Target, a dehydrogenase from Burkholderiales: MTTAIPRTPQAFNAASASAEEAAVCEPIEQYFRGHANDDVAFMRQAFLPTAHIESMREGVFTSWPRETYGERFKGTPAADEATRRRTIDWIDVHGNAACAKITLVHGATTFTDYFVLLKTAEGWKIANKAFHGQPT

Starting binder, a nanobody of 118 residues: QVQLQESGGGLVQPGGSLRLSCIASGRTSDVFLMGWFRQVPGKERTFVSGISWNTGRTYYVNSVKGRFTISRDRAKNTVYLQMNSLKPEDTAVYYCAALSSEFDEYYWGQGTQVTVSS

The site spans a helix of the target, bearing Thr68, Glu71 and Arg72, and strands bearing Arg57, Val60, Thr62, Trp64 and Phe111. The nanobody's CDR1 and CDR2 loops meet the helix, its framework lies against Val60, Thr62 and Trp64, and CDR3 reaches both arginines. Residues are numbered sequentially along each chain, not by an antibody scheme. Nothing here has been made or tested, so all structures and outcomes are predictions.

## Leucine at 102

What happens when the binder's Glu102, in CDR3, changes to Leu? The substitution is predicted to impair binding. Glu102 only grazes the target's Arg72, yet without it the mutant has no reliable pose. An acid may help near that positive charge even with little direct contact.

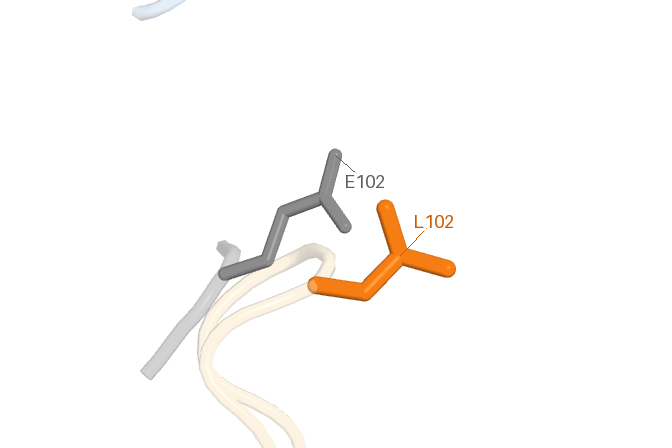
Glu102 to Leu, with the old side chain gray and the new one orange; target residues, blue in these close-ups, are too distant to appear here. Here and below, any dashes link polar atoms that lie close in one sampled model; the text goes by what most predictions agree on, which may be fewer bonds.

## Two positions in CDR3

How does the binder fare with Leu99 to Asn and Asp104 to Ser? This mutant is inferior by the score and cannot be placed with confidence. Leu99 rests on the target's Trp64, while Asp104 lies against Phe111 and makes a backbone hydrogen bond to the target's Arg57. Losing either the greasy side chain or the acid could be responsible.

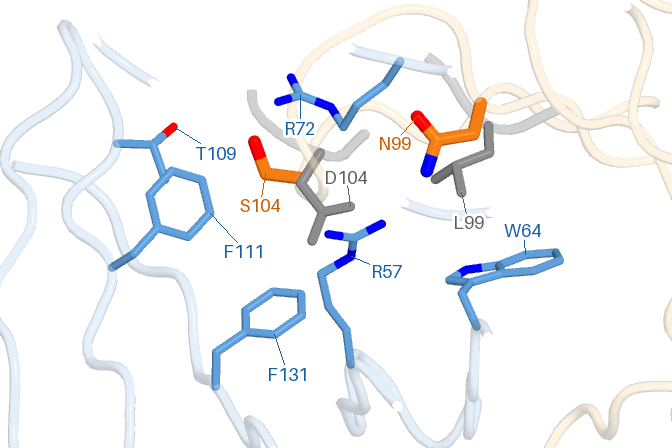
Leu99 to Asn and Asp104 to Ser, with target residues including Arg57, Trp64, Arg72 and Phe111.

## Lysine at 106

What about Tyr106 to Lys, also in CDR3? It is predicted to impair binding. The tyrosine leans on the target's Arg57 and Thr62 and hydrogen-bonds to the latter. Lysine yields no dependable pose, perhaps because it brings a positive charge beside that arginine.

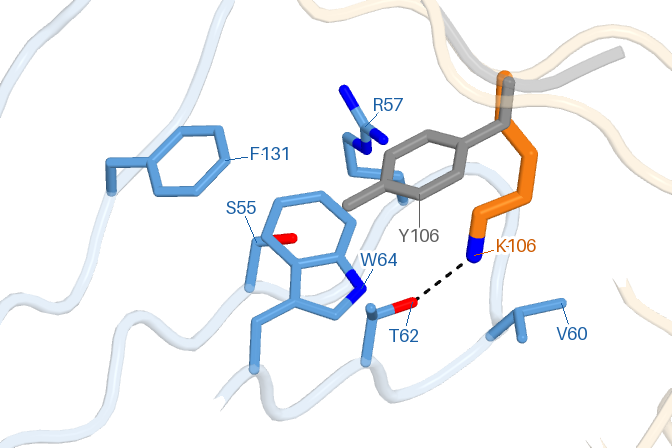
Tyr106 to Lys, near the target's Arg57, Thr62 and Trp64.

## The edges of CDR1 and CDR2

What comes of changing the binder's Ser29 to Phe and its Arg57 to Lys? The score ranks the pair as inferior. Ser29 just brushes the target's Lys74, and the binder's Arg57 just brushes Glu67. Such faint contacts do not explain why the mutant's placement becomes uncertain.

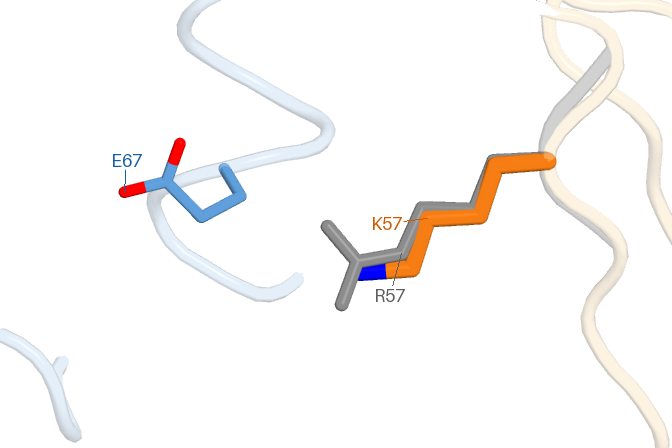
The binder's Arg57 to Lys beside the target's Glu67, with the mutant overlaid on the earlier pose.

## Isoleucine at 106

How does Tyr106 to Ile compare? It is predicted to improve binding, and becomes the best design so far. Isoleucine gives up the hydrogen bond to the target's Thr62 and only skims that residue and Arg57. Reduced contact does not explain a gain, though a compact, uncharged side chain may let CDR3 settle more comfortably.

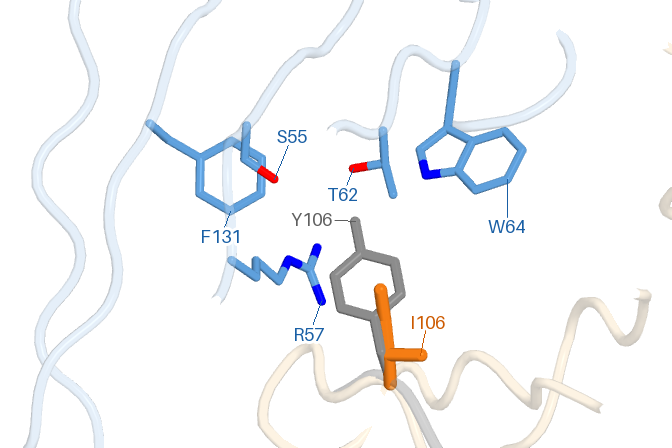
Tyr106 to Ile, with the target's Arg57, Thr62 and Trp64 nearby.

## Positions 52 and 104

With Ile106 in place, what do Ser52 to Gln and Asp104 to Ser do? Together they are predicted to impair binding severely, leaving no trustworthy pose. Ser52, in CDR2, hydrogen-bonds to the target's Glu71, and Asp104 by now has a salt bridge to Arg72. Glutamine may be too long for the first role and serine lacks the charge for the second, but their effects cannot be separated.

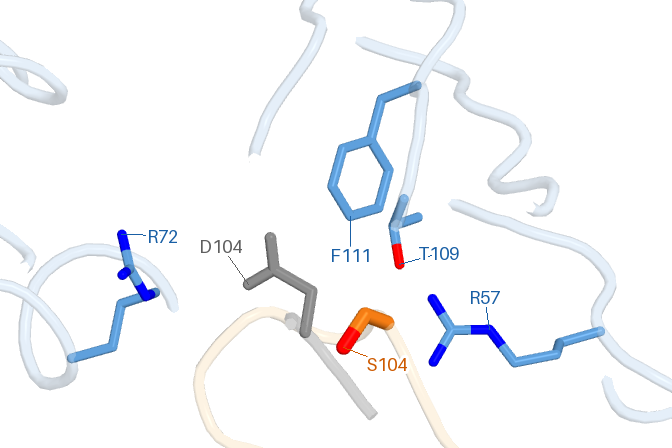
Asp104 to Ser, among the target's Arg57, Arg72, Thr109 and Phe111.

## Aromatics in CDR3

Is there room for Leu99 to Phe and Ser101 to Trp? The mutant is far inferior by the score. Leu99 sits against the target's Trp64, and Ser101 nestles against Arg72, bonding to it through the backbone. No convincing pose emerges, which suggests that one or both rings crowd the interface.

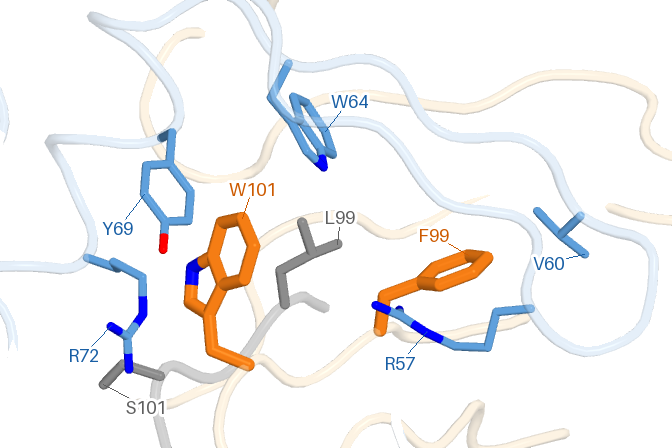
Leu99 to Phe and Ser101 to Trp, with target residues including Trp64, Tyr69 and Arg72.

## Threonine at 101

What does Ser101 to Thr do on its own? It is predicted to impair binding. Threonine keeps both the backbone hydrogen bond and the packing with the target's Arg72, so the contacts leave the decline unexplained.

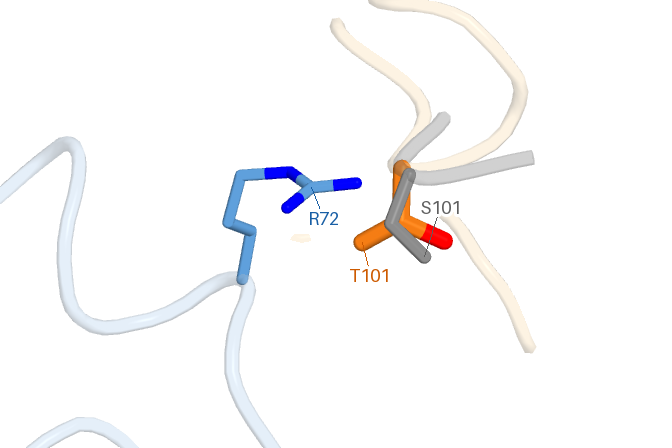
Ser101 to Thr, next to the target's Arg72.

## Positions 33 and 103

How do Leu33 to Pro and Phe103 to Ile work together? They are predicted to impair binding sharply, and the pose becomes unreliable. Leu33, in CDR1, presses on the target's Trp64 and Thr68, whereas Phe103 merely brushes His106, Ala108, Thr109 and Phe111. Proline is the likelier culprit, since it shortens a packing side chain and constrains the backbone, but it is not tested alone.

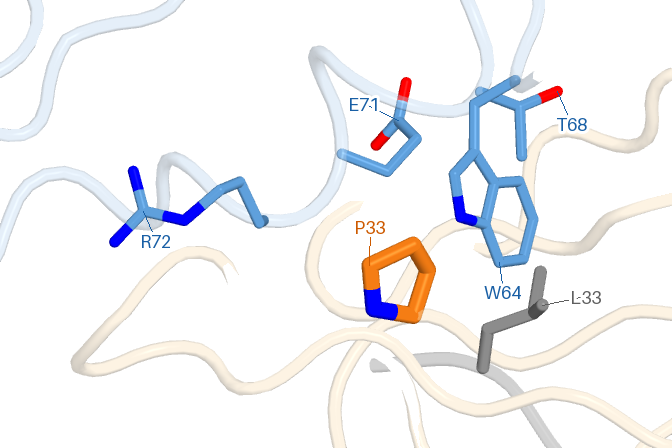
Leu33 to Pro, facing the target's Trp64, Thr68, Glu71 and Arg72.

## Threonine at 103

What if the only change is Phe103 to Thr? Predicted binding stays about the same, and the best design so far keeps its phenylalanine. Threonine retains just a faint touch on the target's Phe111, so the ring appears to contribute little.

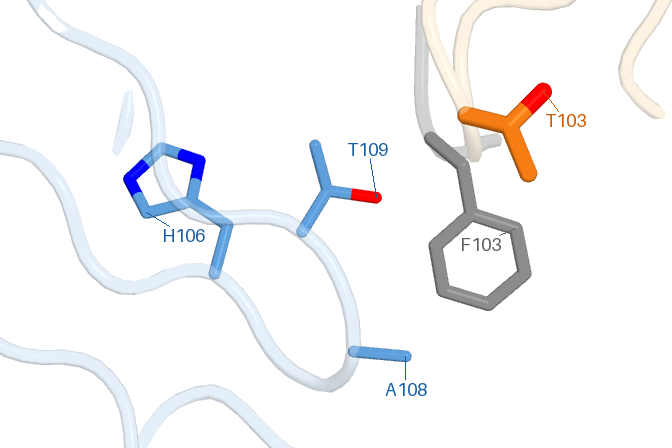
Phe103 to Thr, near the target's His106, Ala108 and Thr109.

## Tryptophan at 32

What follows from Phe32 to Trp in CDR1? This mutant is superior by the score and is carried forward. Phenylalanine covers the target's Glu71 and Arg72, while the larger indole also reaches Trp64 and Thr68, a broader fit that plausibly accounts for the gain. Elsewhere, the binder's Glu102 gains a salt bridge to the target's Arg84, Leu33 loses its packing on Trp64, and Asp104 loses its bridge to Arg72.

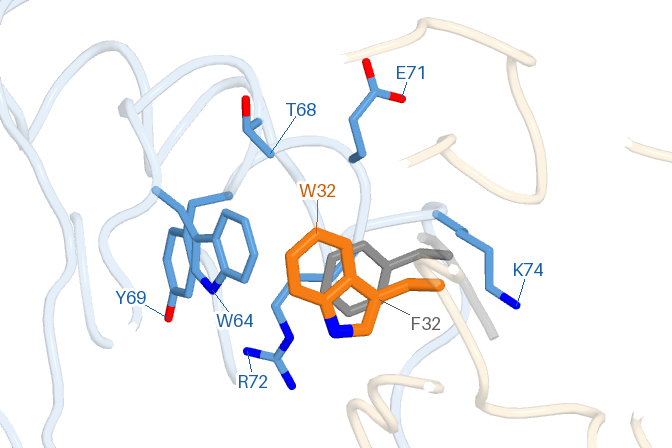
Phe32 to Trp, with target residues including Trp64, Thr68, Glu71 and Arg72.

## Phenylalanine at 32 and 106

What is the effect of Trp32 to Phe along with Ile106 to Phe? A large predicted impairment of binding, with no credible pose. The mutant gives up tryptophan's broad cover of the target's helix and puts a ring where isoleucine now rests on the target's Arg57. Each substitution undoes or partly undoes an earlier gain, so both may contribute.

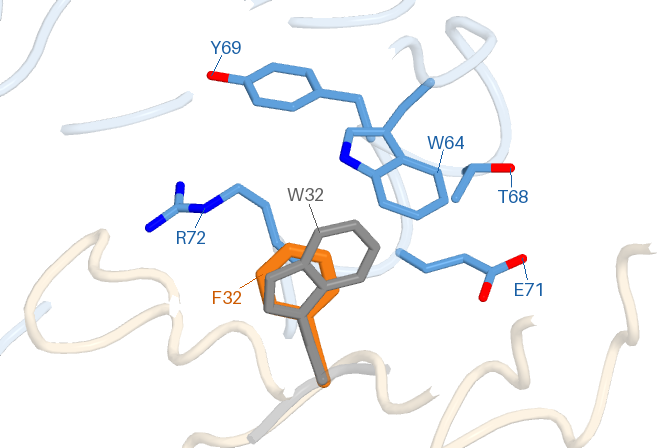
Trp32 to Phe, beside the target's Trp64, Thr68, Tyr69, Glu71 and Arg72.

## Positions 99 and 103

Where do Leu99 to Asp and Phe103 to Gly lead? The pair is predicted to improve binding greatly, giving a new best design so far. Leucine simply packs against the target's Trp64, but aspartate hydrogen-bonds to it and forms a salt bridge with the target's Arg57. Gly103 trades faint contacts with Thr109 and Phe111 for a backbone hydrogen bond to the same arginine. The binder's Leu33 also regains Trp64, and Asp104 settles against Thr109.

The charge probably matters, since neutral asparagine at 99 was part of an inferior mutant, and glycine's flexibility may help the loop approach. Neither substitution is tested alone, so the credit belongs to the pair.

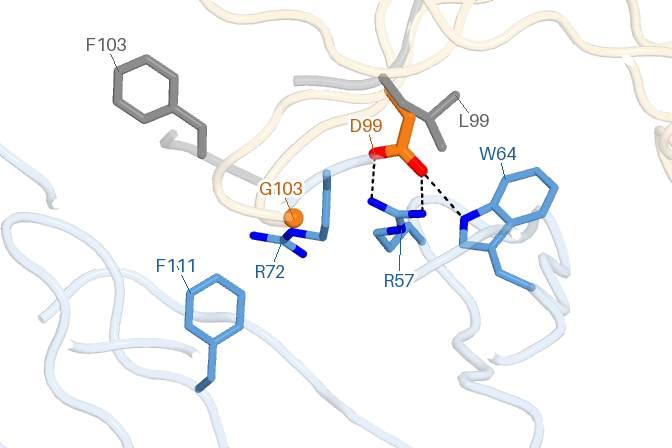
Leu99 to Asp and Phe103 to Gly near the target's Arg57, Trp64, Arg72 and Phe111, with the earlier binder overlaid on the mutant's pose.

## Two positions near the helix

How do Ser52 to Asn and Tyr59 to Ile, both in CDR2, turn out? By the score, the result is much inferior. Asparagine loses serine's hydrogen bond to the target's Glu71 and hardly reaches it, while isoleucine contacts Pro65 instead of tyrosine's partner, Thr68. The binder's Trp32 and Thr55 also stop packing on Glu71, suggesting a looser hold on the whole helix.

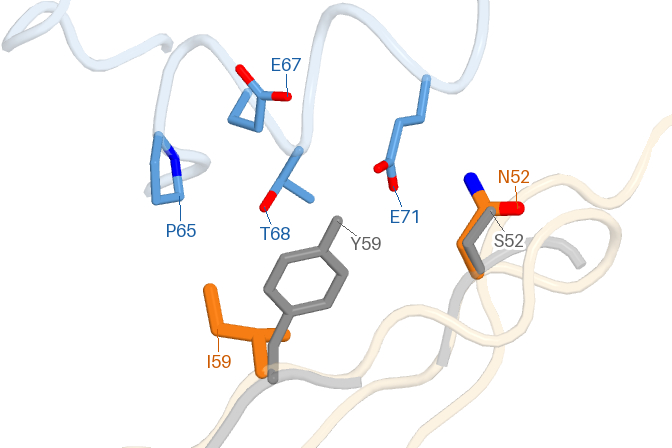
Ser52 to Asn and Tyr59 to Ile, with the target's Pro65, Glu67, Thr68 and Glu71.

## Positions 101 and 105

What does Ser101 to Thr do when joined by Glu105 to Arg? The combination is predicted to improve binding and is kept. Thr101 preserves the backbone hydrogen bond to the target's Arg72, and Arg105, like the glutamate, only grazes the target's Arg57. Asp104 loses its contact with Phe111. None of this explains the gain. Thr101 alone was inferior in an earlier design, so either Arg105 or the remodelled loop may make the difference.

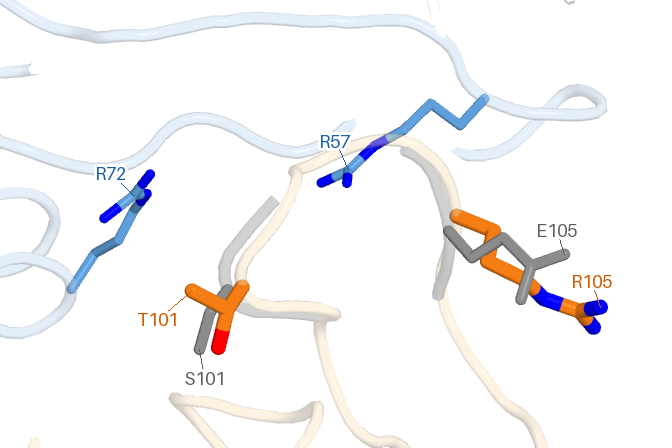
Ser101 to Thr and Glu105 to Arg, with the target's Arg57 and Arg72.

## What this target wants

That last mutant is the best overall, far superior to the start by the score and with a confidently predicted interface. It carries Trp32, Asp99, Thr101, Gly103, Arg105 and Ile106.

Its sequence is: QVQLQESGGGLVQPGGSLRLSCIASGRTSDVWLMGWFRQVPGKERTFVSGISWNTGRTYYVNSVKGRFTISRDRAKNTVYLQMNSLKPEDTAVYYCAADSTEGDRIYWGQGTQVTVSS

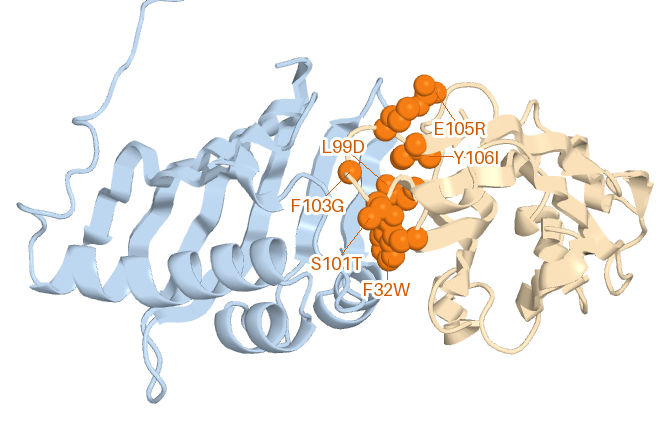
The final complex, with the target pale blue, the binder pale orange and side chains that differ from the start as orange spheres.

On the target's helix, the predictions favor a broad aromatic at binder position 32, where tryptophan spans Thr68, Tyr69, Glu71 and Arg72 and reaches Trp64. They favor keeping small hydroxyl side chains at 52 and 55 to bond with Glu71, and Tyr59 against Thr68. On the strands, the binder's Leu33 and Phe47 cover Trp64, while Phe37, Arg45 and Trp108 surround Val60, although those framework residues are never varied.

In CDR3, the predictions favor acids and backbone hydrogen bonds directed at the target's arginines: Asp99 together with Gly103 for Arg57, a small residue at 101 for Arg72, and Glu102 for Arg84. Compact, nonpolar isoleucine does best at 106. They argue against lysine or a ring at 106 and against leucine at 102. With less certainty, because these changes come only in pairs, they also disfavor bulky aromatics at 99 and 101, proline at 33, longer side chains at 52 and the loss of Asp104.